Substitutions in a minibinder against a THAP4-like beta-barrel

The binder covers a stretch of beta-sheet and the neighbouring loops on a THAP4-like heme-binding beta-barrel domain-containing protein from Actinomycetaceae. Methionine and valine side chains make part of this surface hydrophobic, with polar and charged groups close by.

Target sequence: MIVIPADLPARLAPLAWMLGTWKGWGMRAVAGDAPDTAVIEEIRAEIRGEQMLFTTSVYEGVPARDAQIDPTWDAPTGLSLIGSGELLWEETAYVSVMPSTGEPPLPGQYAPREFTASSAMTNGLAVLWAGVGVGPRVQMVSDAIARGAGAEDVQHLGRMYGLVAGELMWTQERTLAGAETEVEYSGRLMRTAQATTESGEEIDGIDHDTEDGFLV

Starting minibinder, 90 residues: MRLDKDTYVTLFVSKDSNGKIVLAFLQFFSQKGNKYKLLKAFFADIDKDSDIYPSYKFGGILAVIKAKPLNDDGDYEYSVEFYDDKGNLL

The two are predicted to dock like this:
Amino acid sequence: MIVIPADLPARLAPLAWMLGTWKGWGMRAVAGDAPDTAVIEEIRAEIRGEQMLFTTSVYEGVPARDAQIDPTWDAPTGLSLIGSGELLWEETAYVSVMPSTGEPPLPGQYAPREFTASSAMTNGLAVLWAGVGVGPRVQMVSDAIARGAGAEDVQHLGRMYGLVAGELMWTQERTLAGAETEVEYSGRLMRTAQATTESGEEIDGIDHDTEDGFLV
Amino acid sequence: MRLDKDTYVTLFVSKDSNGKIVLAFLQFFSQKGNKYKLLKAFFADIDKDSDIYPSYKFGGILAVIKAKPLNDDGDYEYSVEFYDDKGNLL
Repeated sequence: MIVIPADLPARLAPLAWMLGTWKGWGMRAVAGDAPDTAVIEEIRAEIRGEQMLFTTSVYEGVPARDAQIDPTWDAPTGLSLIGSGELLWEETAYVSVMPSTGEPPLPGQYAPREFTASSAMTNGLAVLWAGVGVGPRVQMVSDAIARGAGAEDVQHLGRMYGLVAGELMWTQERTLAGAETEVEYSGRLMRTAQATTESGEEIDGIDHDTEDGFLV
Repeated sequence: MRLDKDTYVTLFVSKDSNGKIVLAFLQFFSQKGNKYKLLKAFFADIDKDSDIYPSYKFGGILAVIKAKPLNDDGDYEYSVEFYDDKGNLL
């Protein structure tokens, strides 16, 4: 169930499905041909004026003794079998949805909505993003990357999020200088808290697409 | 789902209030034993007038079948997307 905050700026409505606090598990690429490792992921999406404050924290995952990673685990299952280790990576982003420029969509259709974002990451990158949201899915790419001293030479980042079977699923690809694009992260997260106002109040709202969360 | 002995694919779907599939998330893994390396992951947008049917594997290829009703008499327009073992659309 998606709860729409009472003070939701109209411009943020296309991304309101992302609001709230999310926790889950995923996979992280390791250098070379080594197998991916498990991670624990947390995402918080909050209203900040006319923008969405979107924060991500990724922790080393510590599978329970004898657990073997199964890529089909849902978020609750992964969380029950994988503990949190040390913080690996963190991002803070501010997201702005651009004004609508088209005619209203036909019933049952979503109009694409462009958005921009700016973020800072603990890995030494600051990124300007360009993206598009279509219903319960967003796609975004790095428009510009500033790299701090000692940071990896990242030339491009690509990211997608979607609400699938009630879980926030996402993936990030990156392109290092001189290398091909590779998947860096993927994951699936369950909602752990509903959206709140900037004052911290929880607000009941009109559900937008609660049935989108069911898995076949 | 296993495409071949070294490749594994997951497919997750989202449905609208009428039970129609509207979004899919695919992950393509290199698999050796119980170890995985994710090669590609992406969302596949589903035409609101289409359904996804069961996927088929053949060699290193995943076929994702979509069907769009042409009328209420059970006639369909079929389409298929093919992905290689690295998750690229062919």

All structures here are predicted, and every change in binding is a model's assessment of them, not a measurement. Each design makes substitutions in the binder, beginning from the best design so far, and is compared with it.

Design 1 is Asn34Leu/Phe43Tyr. Loop residue Asn34 hydrogen-bonds to target Gln68, and Phe43, on strand 3, covers a target patch including Arg137, Met160, Val164 and Met169. By the model, binding is about as likely as before. Leu34 gives up the hydrogen bond while Tyr43 bonds to the target backbone at Gly162 and Met169, so the effects may cancel.

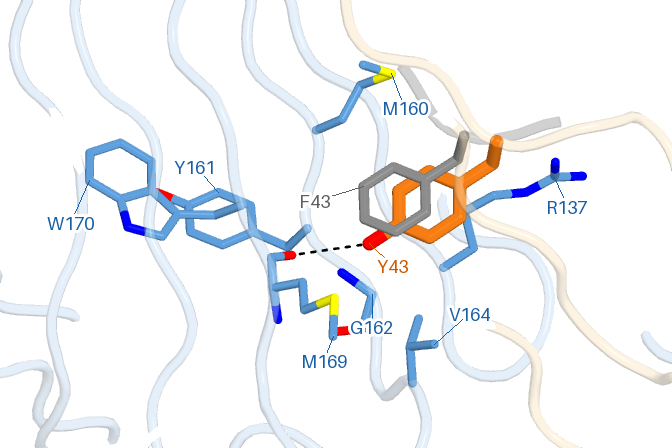
Phe43Tyr near target Arg137, Gly162 and Met169, with the old side chain gray, the new one orange and target residues blue. Each close-up shows one of several predicted models, with close polar atoms joined by dashes; the discussion ignores those that don't recur across predictions.

Design 2, Tyr8His, replaces a strand 1 residue that grazes target Pro71. The predicted chance of binding hardly moves. His8 finds no steady partner, and there was probably little contact to lose.

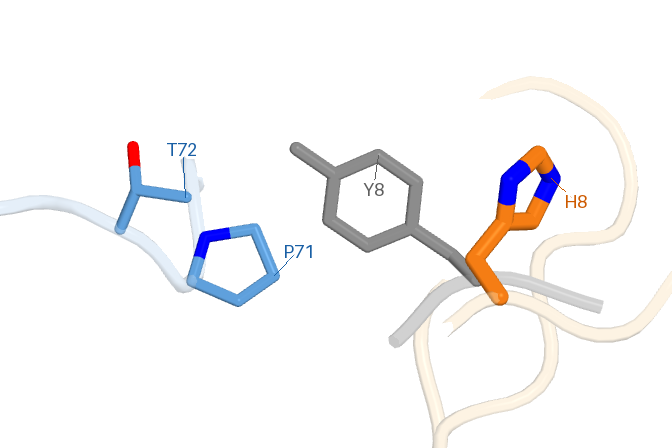
Tyr8His beside target Pro71 and Thr72.

Design 3 is Ser17Arg/Ala41Asn. Loop residue Ser17 has no lasting contact, while Ala41 on strand 3 touches target Thr171. The model finds this about equally likely to bind. Arg17 skims target Asp209 and Asn41 hydrogen-bonds to Thr171, gains perhaps offset by hydrogen bonds lost elsewhere.

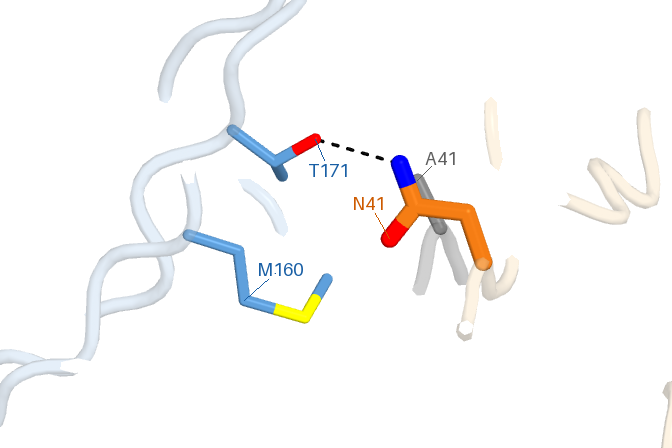
Ala41Asn with target Met160 and Thr171.

Design 4, Gln27His, alters a strand 2 residue hydrogen-bonded to target Ser186. Modelled binding is essentially unchanged. His27 only brushes target Met169 and Thr171, suggesting that the bond is dispensable.

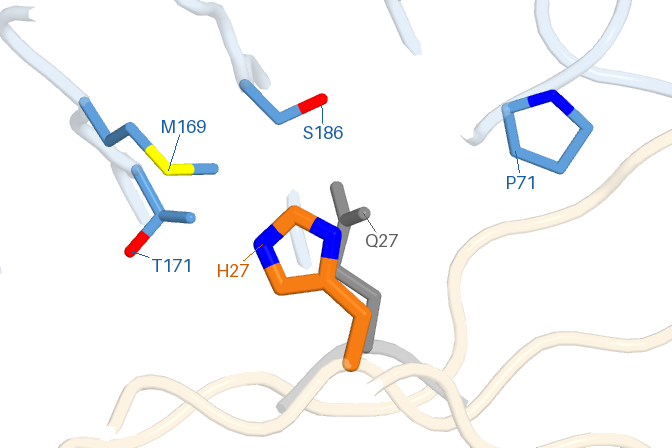
Gln27His among target Met169, Thr171 and Ser186.

Design 5 is Lys37His, on strand 3. The lysine forms a salt bridge with target Asp36 and hydrogen-bonds to the target backbone at Val30, Gly32 and Ala34. This design is more likely to bind, by the model, and replaces the start as the best design so far. His37 hydrogen-bonds to Asp36, and binder Leu11 now meets Phe214 in the target's C-terminal segment. A shorter, less flexible side chain may be cheaper to hold in place.

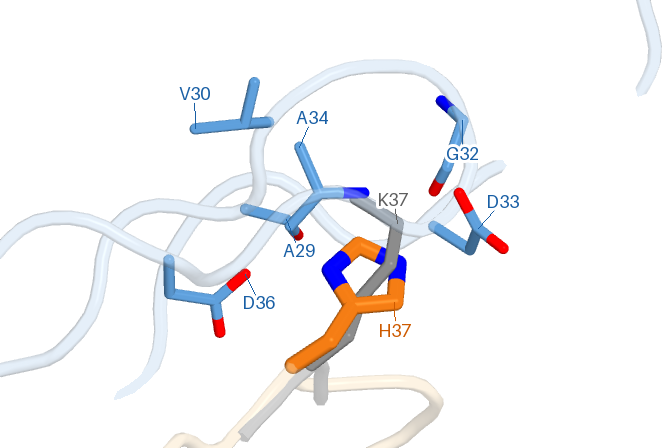
Lys37His near target Val30, Gly32, Ala34 and Asp36.

Design 6 is Tyr8Ile/Phe43Trp. Tyr8 now rests against target Leu215, and Phe43 covers its patch around target Met160. The model makes binding far less likely and cannot place the binder reliably. Tryptophan may be too bulky, but the loss of Tyr8 could also be responsible.

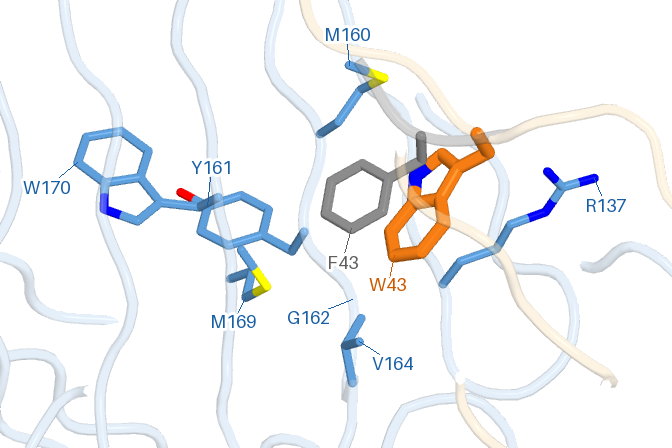
Phe43Trp with target Arg137, Met160 and Trp170.

Design 7, Phe29His/Phe43Tyr, changes the strand 2 ring lying against target Pro71 and the ring over target Met160. Binding is predicted to be far less likely, and no dependable arrangement emerges. Since Tyr43 is tolerated in design 1, suspicion falls on a polar histidine facing the proline, although the backgrounds differ.

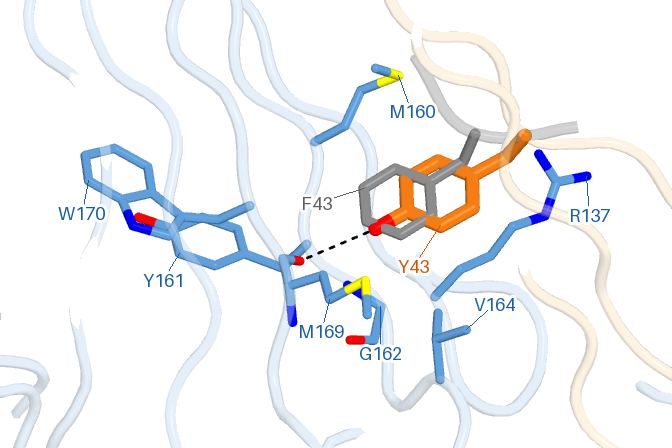
Phe43Tyr with target Met160, Val164 and Met169.

Design 8, Asn34Asp, puts a charge on the loop residue hydrogen-bonded to target Gln68. It is about as likely to bind, by the model. Asp34 keeps the contact without the bond, which, as with leucine, seems to matter little.

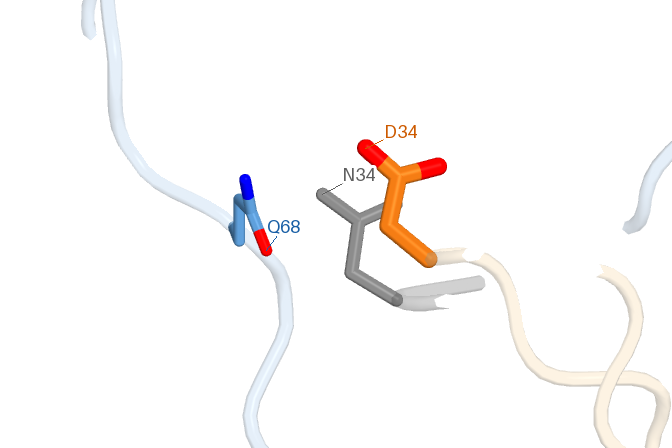
Asn34Asp beside target Gln68.

Design 9 is Tyr8Met/Leu39Ile. Tyr8 touches target Leu215, and Leu39 on strand 3 just reaches target Val183. The model rates this less likely to bind. Met8 contacts target Pro71 and Leu215, and Ile39 stays marginal, but binder Thr10, Gln27 and Leu38 lose contacts. Either substitution may disturb how the sheet sits.

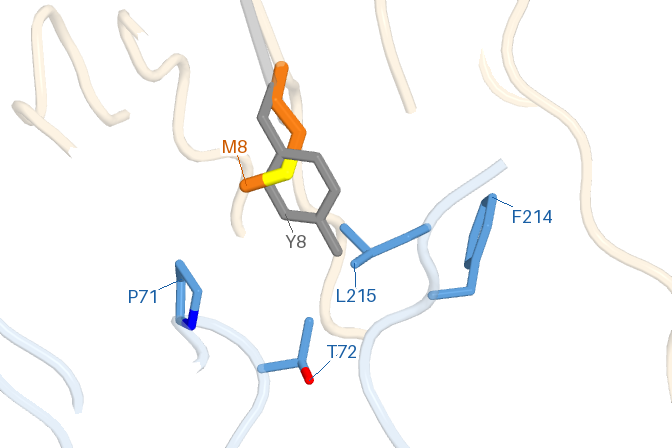
Tyr8Met near target Pro71 and Leu215.

Design 10, Lys15Gln, neutralizes a strand 1 residue salt-bridged to target Glu211. The computed likelihood of binding holds level. Gln15 scarcely reaches the glutamate; the bridge may be worth little, as is common where water competes for the charges.

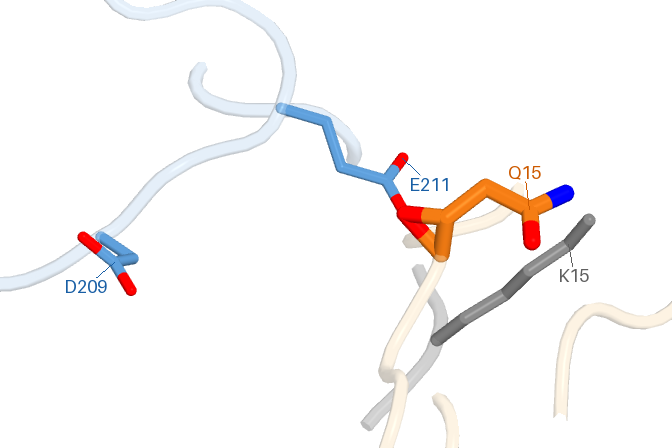
Lys15Gln with target Asp209 and Glu211.

Design 11 is Val13Lys/Asp45Thr. Val13 on strand 1 touches target Glu211, and Asp45 on strand 3 pairs with target Arg137. Binding is neither more nor less likely, by the model. Lys13 gains a salt bridge to Glu211 as Thr45 loses the one to Arg137, possibly an even trade.

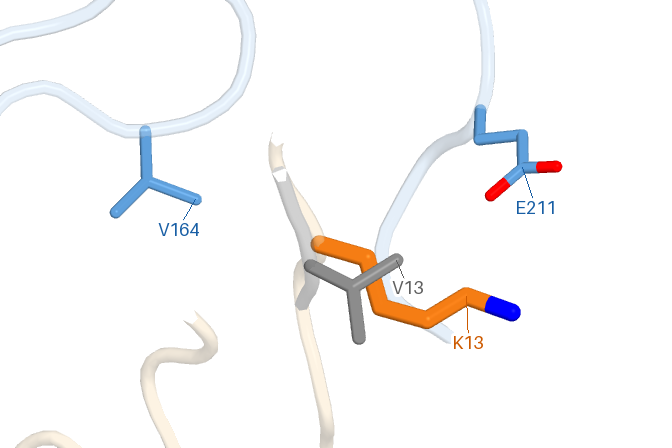
Val13Lys near target Val164 and Glu211.

Design 12 is Leu11Ile/Lys32Phe. Leu11 on strand 1 meets target Phe214, and Lys32 on strand 2 forms a salt bridge with target Asp33. The prediction stays about the same. Ile11 loses its contact, while Phe32 lies against target Asp33 and Pro35, which may compensate.

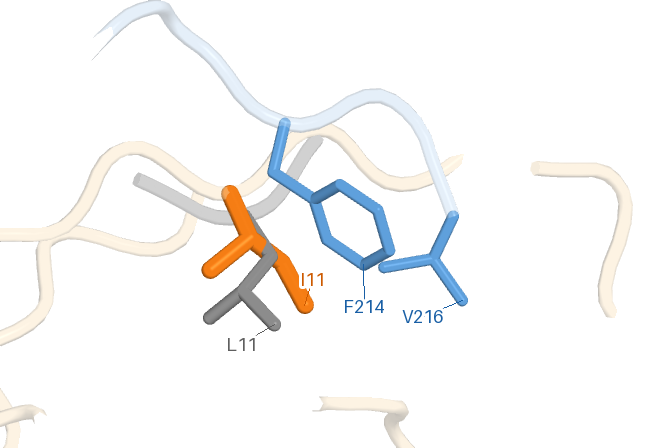
Leu11Ile beside target Phe214 and Val216.

Design 13 is Phe12Arg/Phe43Leu. Phe12 on strand 1 contacts target Thr72, Met169, Arg188 and Gly213, while Phe43 spans the patch around target Met160. By the model this design is far more likely to bind, and both substitutions join His37 in the best design so far. The binder shifts. Arg12 forms salt bridges with target Glu167 and Glu211 and hydrogen-bonds to the target backbone at Val164 and Ala165. Leu43 touches just target Arg137 and Met160, and binder Thr7 pairs backbones with target Val216. Arginine plausibly suits this acidic site while the smaller leucine lets the binder settle, but this design cannot separate them.

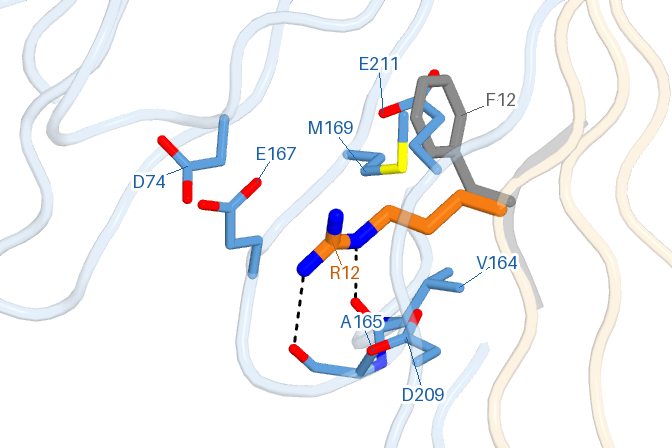
Phe12Arg among target Val164, Ala165, Glu167 and Glu211.

Design 14 is Leu43Phe/Asp85Lys. Leu43 lies against target Arg137 and Met160; loop residue Asp85 has no steady contact. Binding becomes far less likely in the model. Phe43 spreads onto target Val164, Arg12 loses its backbone bond there, and binder Thr7 and Val9 come unpaired from the target. Lys85 stays off the interface, so crowding by the ring is the likelier cause, though a charge effect is not excluded.

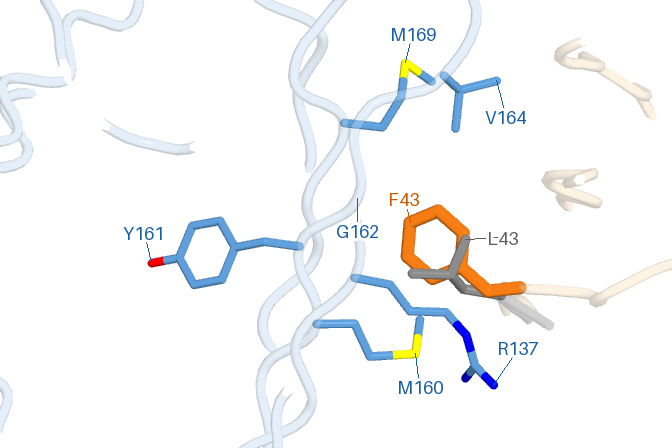
Leu43Phe with target Arg137, Met160 and Val164.

Design 15, Asn18Pro/Ala67Val, changes a loop residue and a strand 5 residue, neither in steady contact with the target. It is predicted to be about as likely to bind. The binder moves, losing some contacts with the target's C-terminal segment, while Arg12 gains perhaps compensating bonds to the target backbone at Thr72 and Trp73.

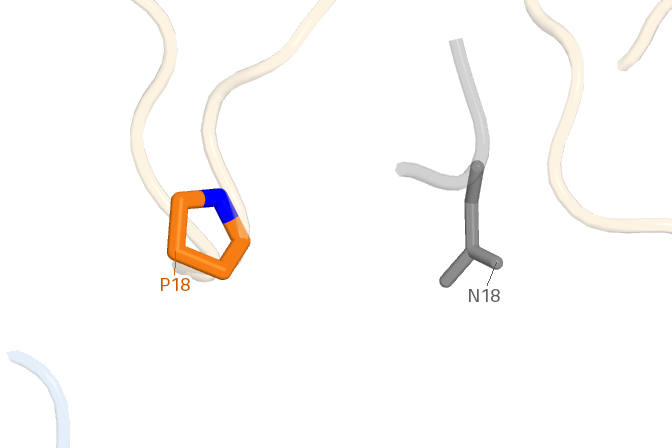
Asn18Pro, with the old binder laid onto the new pose and no target residue close enough to draw.

Design 16, Phe25Leu, shrinks a strand 2 residue resting on target Met160, Val164 and Met169. The result is less likely to bind, by the model. Leu25 no longer reaches Met160, and binder Arg12 comes near the like charge of target Arg188. The full ring appears to fill this hydrophobic patch better.

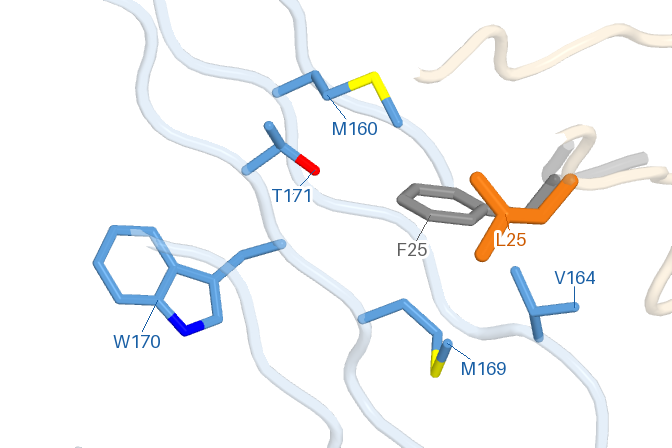
Phe25Leu over target Met160, Val164 and Met169.

Design 17 is Arg12Tyr/Leu90Val. Arg12 bridges target Glu167 and Glu211, and terminal Leu90 touches target Val216. The model judges binding far less likely. The binder shifts, Tyr12 trades the salt bridges for a hydrogen bond to target Arg188, and Val90 loses contact. Removing the arginine's network probably matters most, though it is not tested alone.

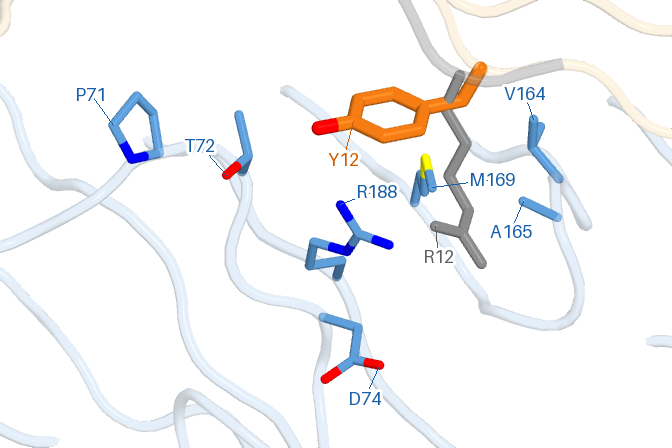
Arg12Tyr near target Val164, Met169 and Arg188.

Design 18 is Asn18Pro alone, at a loop position with no lasting target contact. Binding remains about as likely, by the model. The binder shifts, and its Thr7 and Tyr8 lose contacts while its Met1 and Leu23 gain others, suggesting that the interface tolerates some rearrangement.

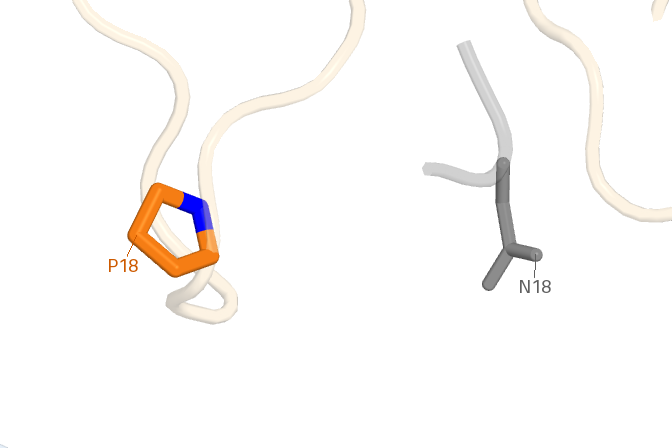
Asn18Pro, with the old binder overlaid on the new pose and no target residue within drawing range.

The best design overall is design 13, carrying Phe12Arg/Lys37His/Phe43Leu. Its interface is confidently predicted, and by the model it is far more likely to bind than the start.

Final sequence: MRLDKDTYVTLRVSKDSNGKIVLAFLQFFSQKGNKYHLLKAFLADIDKDSDIYPSYKFGGILAVIKAKPLNDDGDYEYSVEFYDDKGNLL

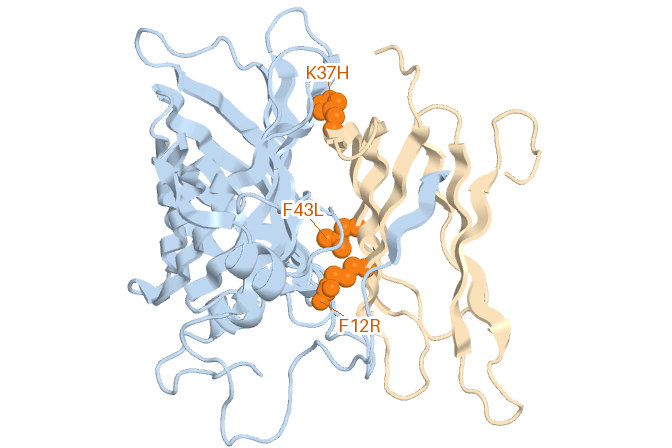
The final complex, with the target pale blue, the binder pale orange and side chains that differ from the start as orange spheres.

The predictions favor a binder that pairs backbones with the target on either side of a hydrophobic centre: binder Thr7, Val9 and Leu11 along the target's C-terminal segment, and binder Tyr36 with target Asp36. Among binder side chains, they favor histidine over lysine at 37, phenylalanine at 25 over the target's methionines, and arginine at 12, reaching target Glu167 and Glu211, together with a compact leucine at 43. Tyr8 and Phe29 seem worth keeping near target Pro71, though that evidence comes from paired substitutions.

The predictions argue against shrinking position 25 and, less directly, against removing the charge at 12 or combining Arg12 with an aromatic ring at 43. Exchanging peripheral hydrogen bonds and salt bridges, as at binder positions 15, 27 and 34, brings no predicted gain.